# Substitutions in an antibody Fv modelled against an XRE-family regulator

The target is a transcriptional regulator from Hyphomicrobiales with an XRE-family helix-turn-helix domain, and the sequence may cover just one domain of the protein. The site spans helices and their adjoining loops.

Target: MLQANQIRAARALLNWSQSELVEKTGLSLTTVRRMEDEKIGPERSSAGNVATVTKVLEEAGILFLEAGHAIEGGPGVRMVK

Starting Fv: VH: EVQLQESGPSLVKPSQTLSLTCSVTGDSVSSNDWSWIRKFPGNKLEYMGYISVTGKTYYHPSLKSRISITRDTSKNQYYLQLNSVTTEDTATYYCASEDGEVWGAGTTVTVSS VL: DIVLTQSPATLSVTPGDSVSLSCRASQSVGWSLHWYQQKSHESPRLLIKYADILVSGIPSRFSGSGSGTDFTLSINSVETEDFGMYFCQQDESRPHTFGGGTKLEIK

All structures and outcomes here are computed by a prediction model, and real binding may differ. Binder residues carry H: or L: for the heavy or light chain and are numbered sequentially along each chain. Target residues have no prefix.

At the start, the heavy chain meets V22, E23, S28, L29, T30 and R33, while the light chain meets R34, I40 and R44. Each mutant is compared with the parent, meaning the best design so far.

## 1. H:Y50F

H:Y50F versus the parent: predicted binding is stronger. This CDR-H2 ring rests against S28 with or without its hydroxyl. Nearby, H:D33 gains hydrogen bonds to the backbone and side chain of T30, H:E98 trades its hydrogen bond to T30 for packing, and H:V53 leaves V22. The gain may come from this rearrangement around T30. The mutant becomes the parent.

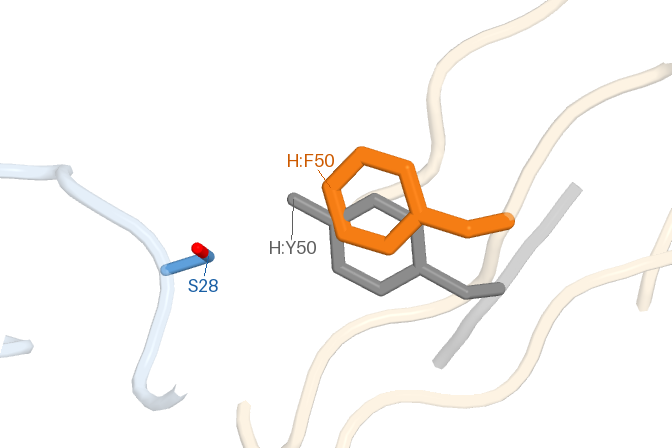
H:Y50F beside S28, with the old side chain gray, the new one orange and target residues blue. Throughout, dashed lines are the polar contacts of just the one model drawn; only those that persist from model to model count as bonds in the text.

## 2. H:D33G, H:E98Y, L:Y50F, L:D91Y

If H:D33G, H:E98Y, L:Y50F and L:D91Y go in together, predicted binding weakens greatly, and the model cannot place the Fv reliably. The set removes the H:D33 hydrogen bonds to L29 and T30, the acid lying against T30, and both the L:Y50 hydroxyl and the L:D91 carboxylate that engage R34. No single substitution can be blamed.

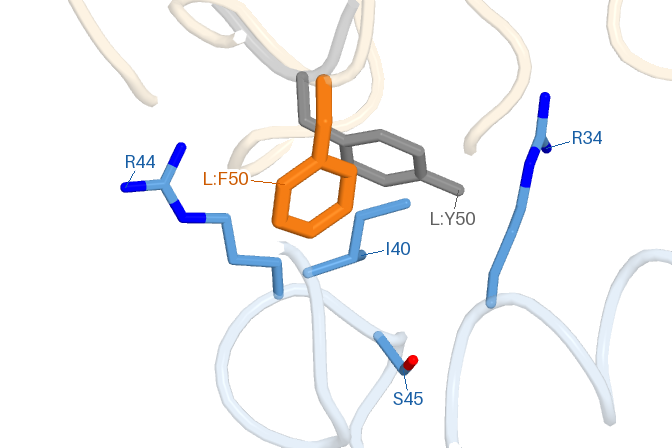
L:Y50F laid onto the earlier design's pose, with R34, I40 and R44.

## 3. H:F50N, L:K49V, L:Y50W, L:D52Y

The set H:F50N, L:K49V, L:Y50W and L:D52Y is worth a look because it severely impairs predicted binding, leaving no trustworthy pose. It takes the ring away from S28, shortens a framework residue grazing I40, and removes the salt bridge to R44. Two enlarged CDR-L2 side chains may also crowd R34, I40 and R44, but these effects cannot be separated.

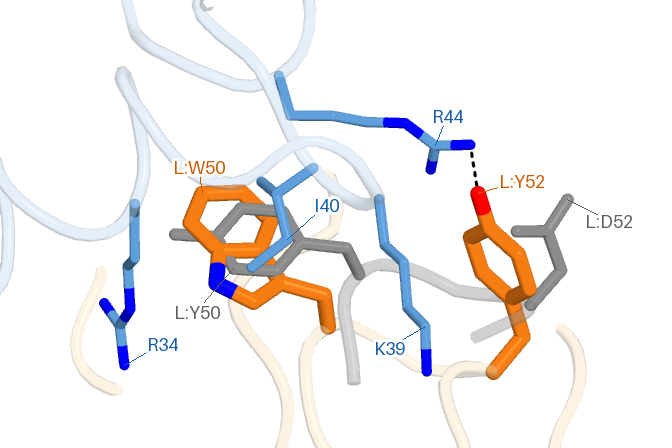
L:Y50W and L:D52Y with R34, K39, I40 and R44.

## 4. L:E92H

Binding-wise, the L:E92H mutant is predicted to be impaired. Either side chain at this CDR-L3 position only brushes S46. Elsewhere, the H:S31 backbone gains a hydrogen bond to R33 and H:E98 loses its packing against T30. The local contacts explain little, though losing negative charge near an arginine-rich site could matter.

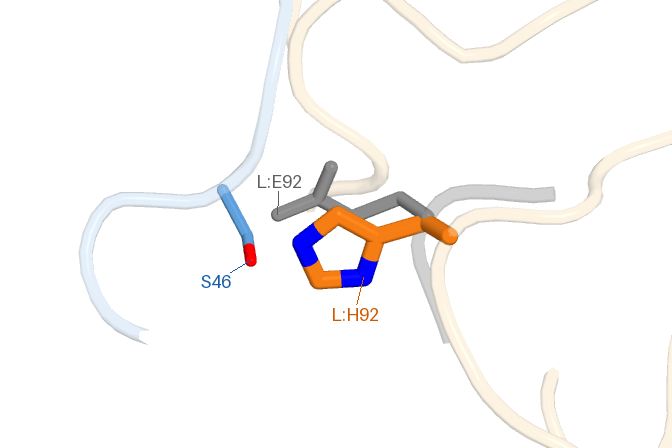
L:E92H beside S46.

## 5. H:D99N

H:D99N versus the parent: predicted binding is far weaker, and the pose becomes uncertain. This CDR-H3 aspartate makes only glancing contact with T30 and R34, so direct contacts do not account for the size of the effect. The amide may weaken attraction to R34 or alter the loop's shape.

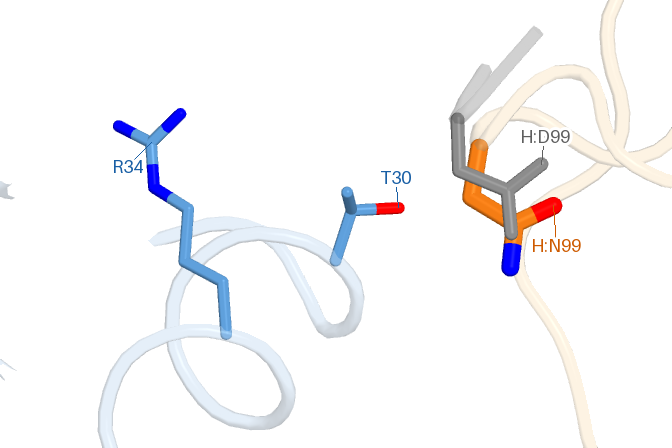
H:D99N near T30 and R34.

## 6. H:D33L

If H:D33L is introduced, binding is expected to weaken sharply, with no dependable placement of the Fv. The CDR-H1 aspartate lies against L29 and hydrogen bonds to the L29 and T30 backbone and the T30 side chain. Leucine has similar branching but cannot hydrogen bond, so it probably leaves those groups without a partner.

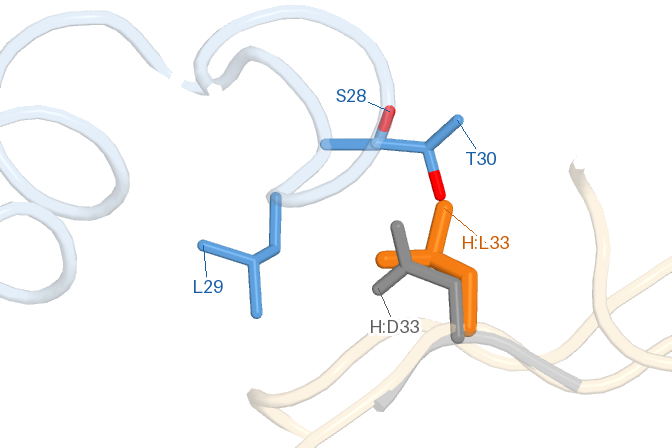
H:D33L laid onto the earlier design's pose, with S28, L29 and T30.

## 7. H:D33N

H:D33N is worth a look because it badly impairs predicted binding, and the model again finds no convincing pose. Asparagine keeps the size and polarity of aspartate but lacks its charge. L29 and T30 begin a helix, where exposed backbone NH groups and the helix dipole favor an anion. I infer that the carboxylate itself matters.

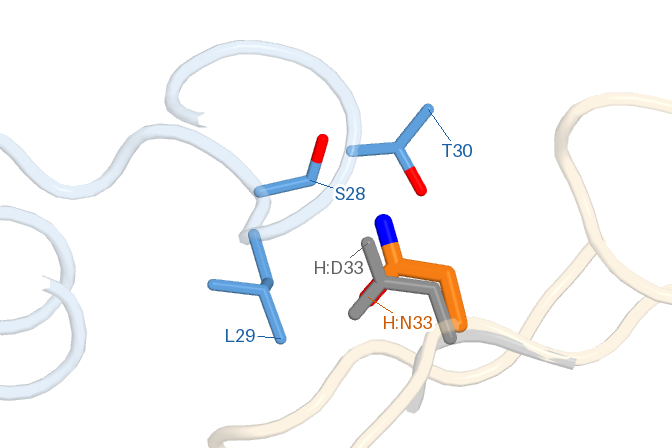
H:D33N laid onto the earlier design's pose, with S28, L29 and T30.

## 8. H:V53Y

Binding-wise, the H:V53Y mutant is predicted to be heavily impaired, with no reliable docking. The CDR-H2 valine makes a compact hydrophobic contact with L29. A tyrosine ring is probably too large for that space.

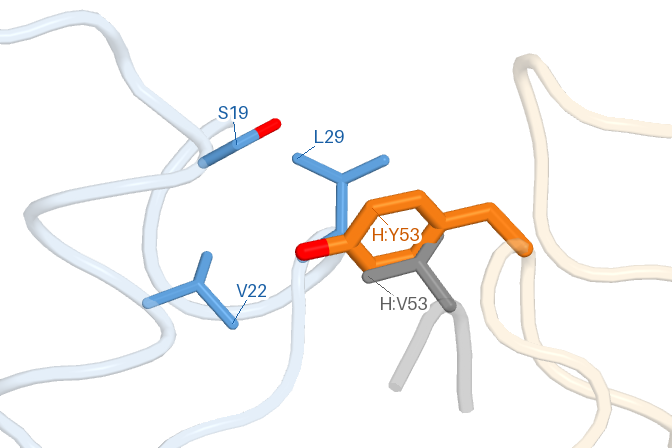
H:V53Y near S19, V22 and L29.

## 9. H:S30T, H:D33E, H:F50Y, L:S32N

H:S30T, H:D33E, H:F50Y and L:S32N versus the parent: predicted binding is weaker. H:E33 lies against S28 and L29 and keeps the hydrogen bond to the L29 backbone, but loses those to T30. H:Y50 still meets S28, H:T30 makes no steady contact, and L:N32 hydrogen bonds to R34, whereas serine only skimmed R44.

H:E98 regains its hydrogen bond to T30, H:D99 settles against T30 and H:V53 returns to V22, while the H:N32 bond to R33 and the L:I53 contact with K39 disappear. The surviving pose fits a need for a carboxylate at H:33, but the decline has no isolated cause.

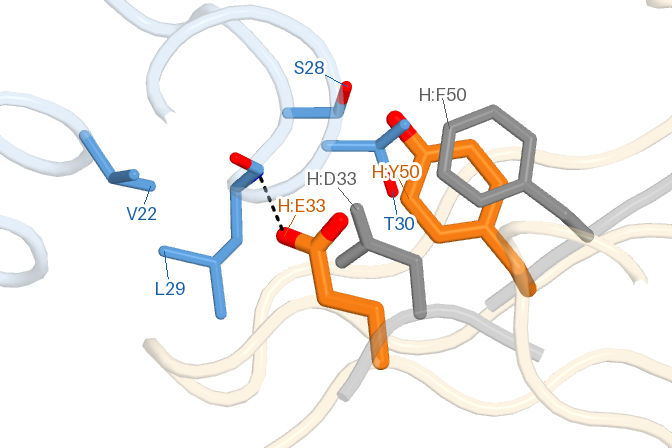
H:D33E and H:F50Y with V22, S28, L29 and T30.

## 10. L:D52P

If L:D52P is introduced, predicted binding falls steeply and the model loses confidence in the complex. Proline removes the salt bridge to R44 and also constrains the CDR-L2 backbone. The damage may therefore reflect loop distortion as well as lost charge.

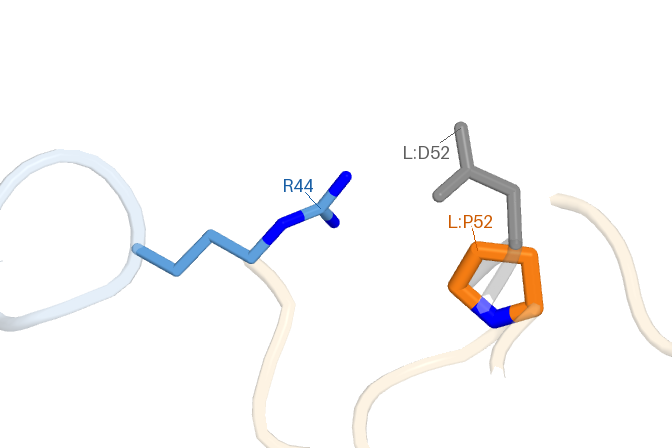
L:D52P beside R44.

## 11. L:Y50F

L:Y50F is worth a look because it improves predicted binding. The ring keeps its packing against R34, I40 and R44, and the backbone hydrogen bond to R44 persists. Only the hydroxyl's bond to R34 goes, so the contacts do not explain the gain. This substitution alone is evidently an unlikely cause of the failure of mutant 2. The mutant becomes the parent.

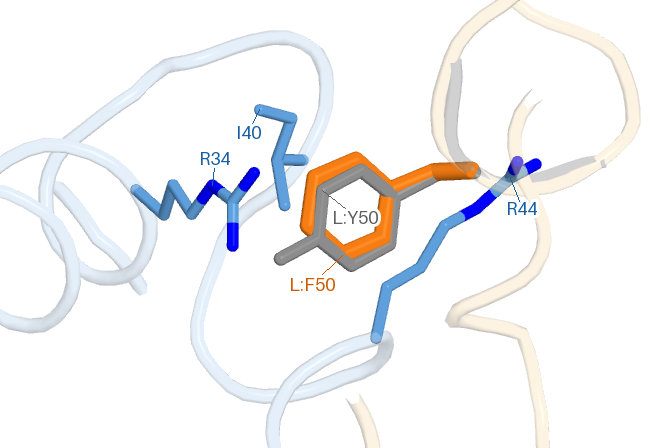
L:Y50F with R34, I40 and R44.

## 12. H:K56R

Binding-wise, the H:K56R mutant is predicted to be essentially unchanged. The CDR-H2 lysine has no steady contact, and arginine just reaches G26. That fits a peripheral position receiving a side chain of the same charge. The parent stays.

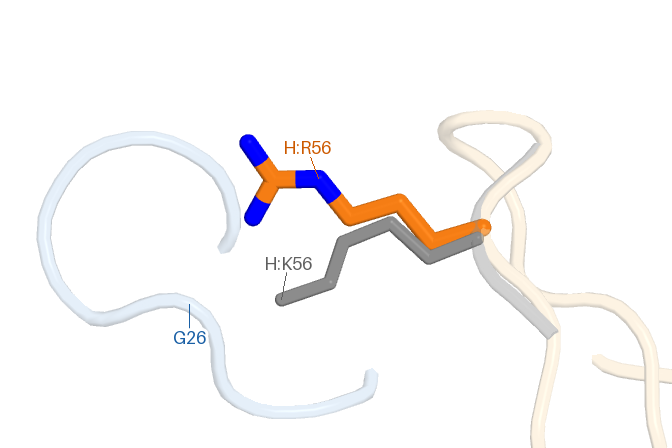
H:K56R near G26.

## 13. H:D33F

H:D33F versus the parent: predicted binding is much weaker, with no credible pose. Phenylalanine cannot replace the hydrogen bonds to L29 and T30, and its bulk probably compounds the problem at the start of the helix.

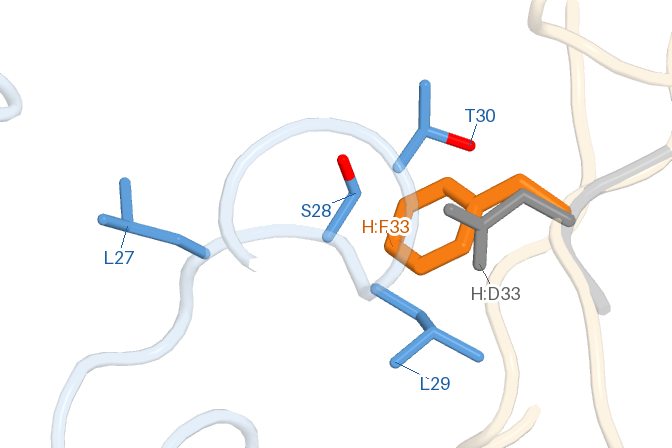
H:D33F laid onto the earlier design's pose, with L27, S28, L29 and T30.

## 14. H:D33T, H:V53Y, L:F50H, L:D91T

If H:D33T, H:V53Y, L:F50H and L:D91T are combined, binding is expected to weaken drastically, and the placement is unresolved. The carboxylates facing L29 and R34 both go, and a smaller, polar ring replaces the one against R34, I40 and R44. H:V53Y already disrupts the model alone, so we learn little about the other substitutions.

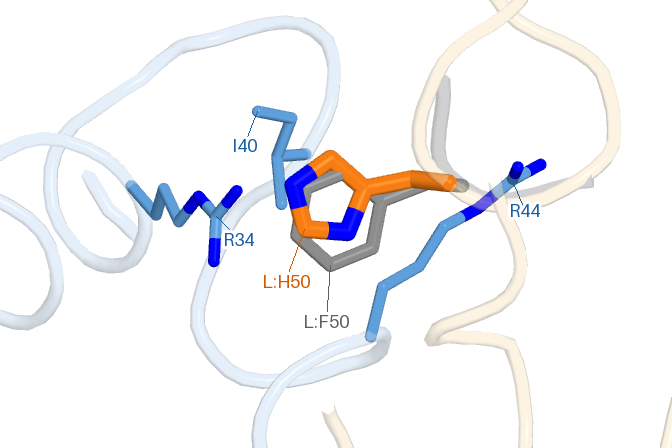
L:F50H laid onto the earlier design's pose, with R34, I40 and R44.

## 15. H:F50G, H:E98L, L:F50Y, L:D52Y

The set H:F50G, H:E98L, L:F50Y and L:D52Y is worth a look because it greatly impairs predicted binding and leaves the pose in doubt. It removes a ring that now only skims S28, puts a hydrophobe beside T30, restores the less favored L:50 hydroxyl and removes the salt bridge to R44. L:D52Y also appears in mutant 3, which makes it a suspect, though it is never tested alone.

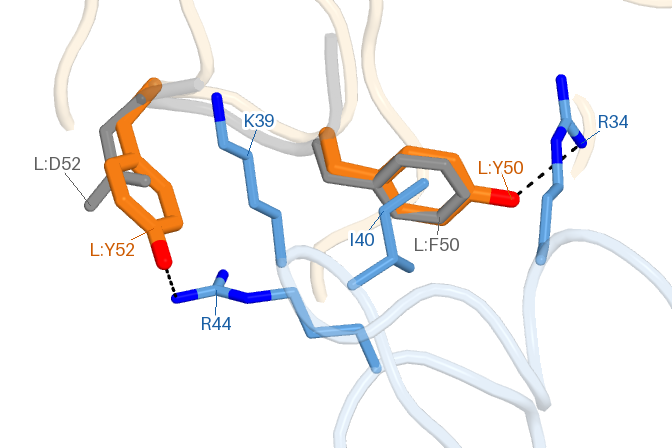
L:F50Y and L:D52Y with R34, K39, I40 and R44.

## 16. H:S31Y, H:D99G, L:F50S, L:D52G

Binding-wise, the mutant with H:S31Y, H:D99G, L:F50S and L:D52G is predicted to be impaired. L:S50 keeps the I40 contact and the backbone bond to R44 but no longer packs against either arginine, and L:G52 gives up the salt bridge. H:Y31, like serine, only grazes L29 and R33, while the H:G99 backbone hydrogen bonds to T30.

H:E98 replaces H:D33 in bonding to T30, H:V53 shifts from L29 to S19, and H:T54 meets E23. A pose survives, so neither H:D99 nor L:D52 is indispensable for docking in this background.

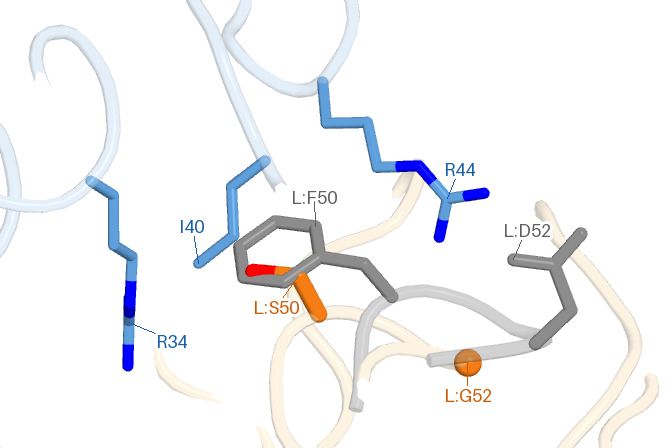
L:F50S and L:D52G with R34, I40 and R44.

## 17. H:S52G, H:K56R, H:E98D, L:F50E

H:S52G, H:K56R, H:E98D and L:F50E versus the parent: predicted binding is stronger. L:E50 still lies against R34 and I40 and keeps its backbone bond to R44, but trades packing against R44 for a salt bridge to R34. H:52 has no steady contact before or after, H:R56 brushes V22, E23 and G26, and the shorter H:D98 only skims T30.

H:V53 gains S19 and V22 and H:T54 meets E23, while H:D33 loses its bonds to T30. The new salt bridge and broader CDR-H2 packing are plausible reasons for the gain, but neither is isolated. All four substitutions are kept.

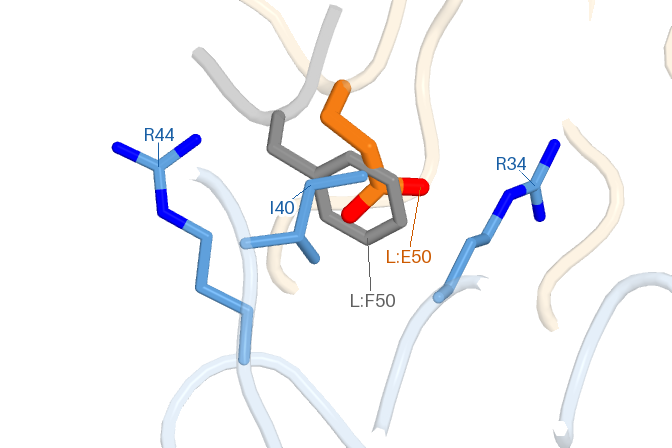
L:F50E with R34, I40 and R44.

## What this target favors

Mutant 17 is the best design, with a confidently modelled interface and predicted binding far better than at the start. It carries H:Y50F, H:S52G, H:K56R, H:E98D and L:Y50E.

Final Fv: VH: EVQLQESGPSLVKPSQTLSLTCSVTGDSVSSNDWSWIRKFPGNKLEYMGFIGVTGRTYYHPSLKSRISITRDTSKNQYYLQLNSVTTEDTATYYCASDDGEVWGAGTTVTVSS VL: DIVLTQSPATLSVTPGDSVSLSCRASQSVGWSLHWYQQKSHESPRLLIKEADILVSGIPSRFSGSGSGTDFTLSINSVETEDFGMYFCQQDESRPHTFGGGTKLEIK

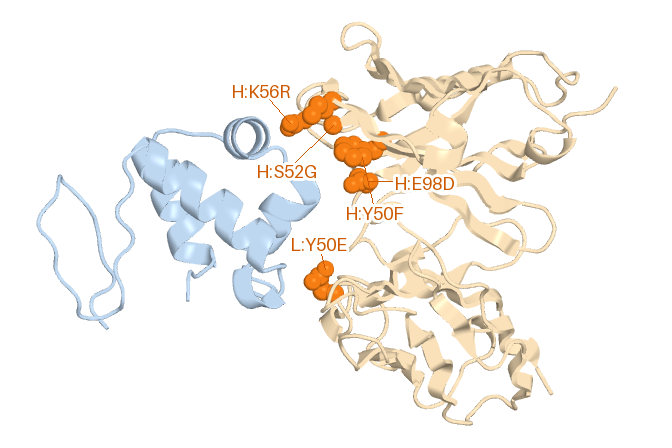
The final complex, with the target pale blue, the binder pale orange and side chains that differ from the start as orange spheres.

On the heavy chain, the predictions favor a carboxylate at H:33, with aspartate the best-supported choice, facing the L29 backbone. Next to it, H:N32 hydrogen bonds to R33. H:53 suits a compact hydrophobe against S19, V22 and L29, with H:T54 against E23. Phenylalanine is preferred to tyrosine at H:50.

On the light chain, the favored design surrounds the arginines with acids. L:E50 and L:D91 pair with R34, assisted by a hydrogen bond from L:H34, and L:D52 pairs with R44. Packing comes from L:W31 against R44 and L:I53 against K39 and I40. L:50 need not be aromatic: phenylalanine improves on tyrosine, and glutamate features in the best combination.

The predictions argue against neutral residues at H:33, tyrosine at H:53 and proline at L:52. They also disfavor H:D99N and L:E92H, so even acids with little direct contact should be replaced cautiously.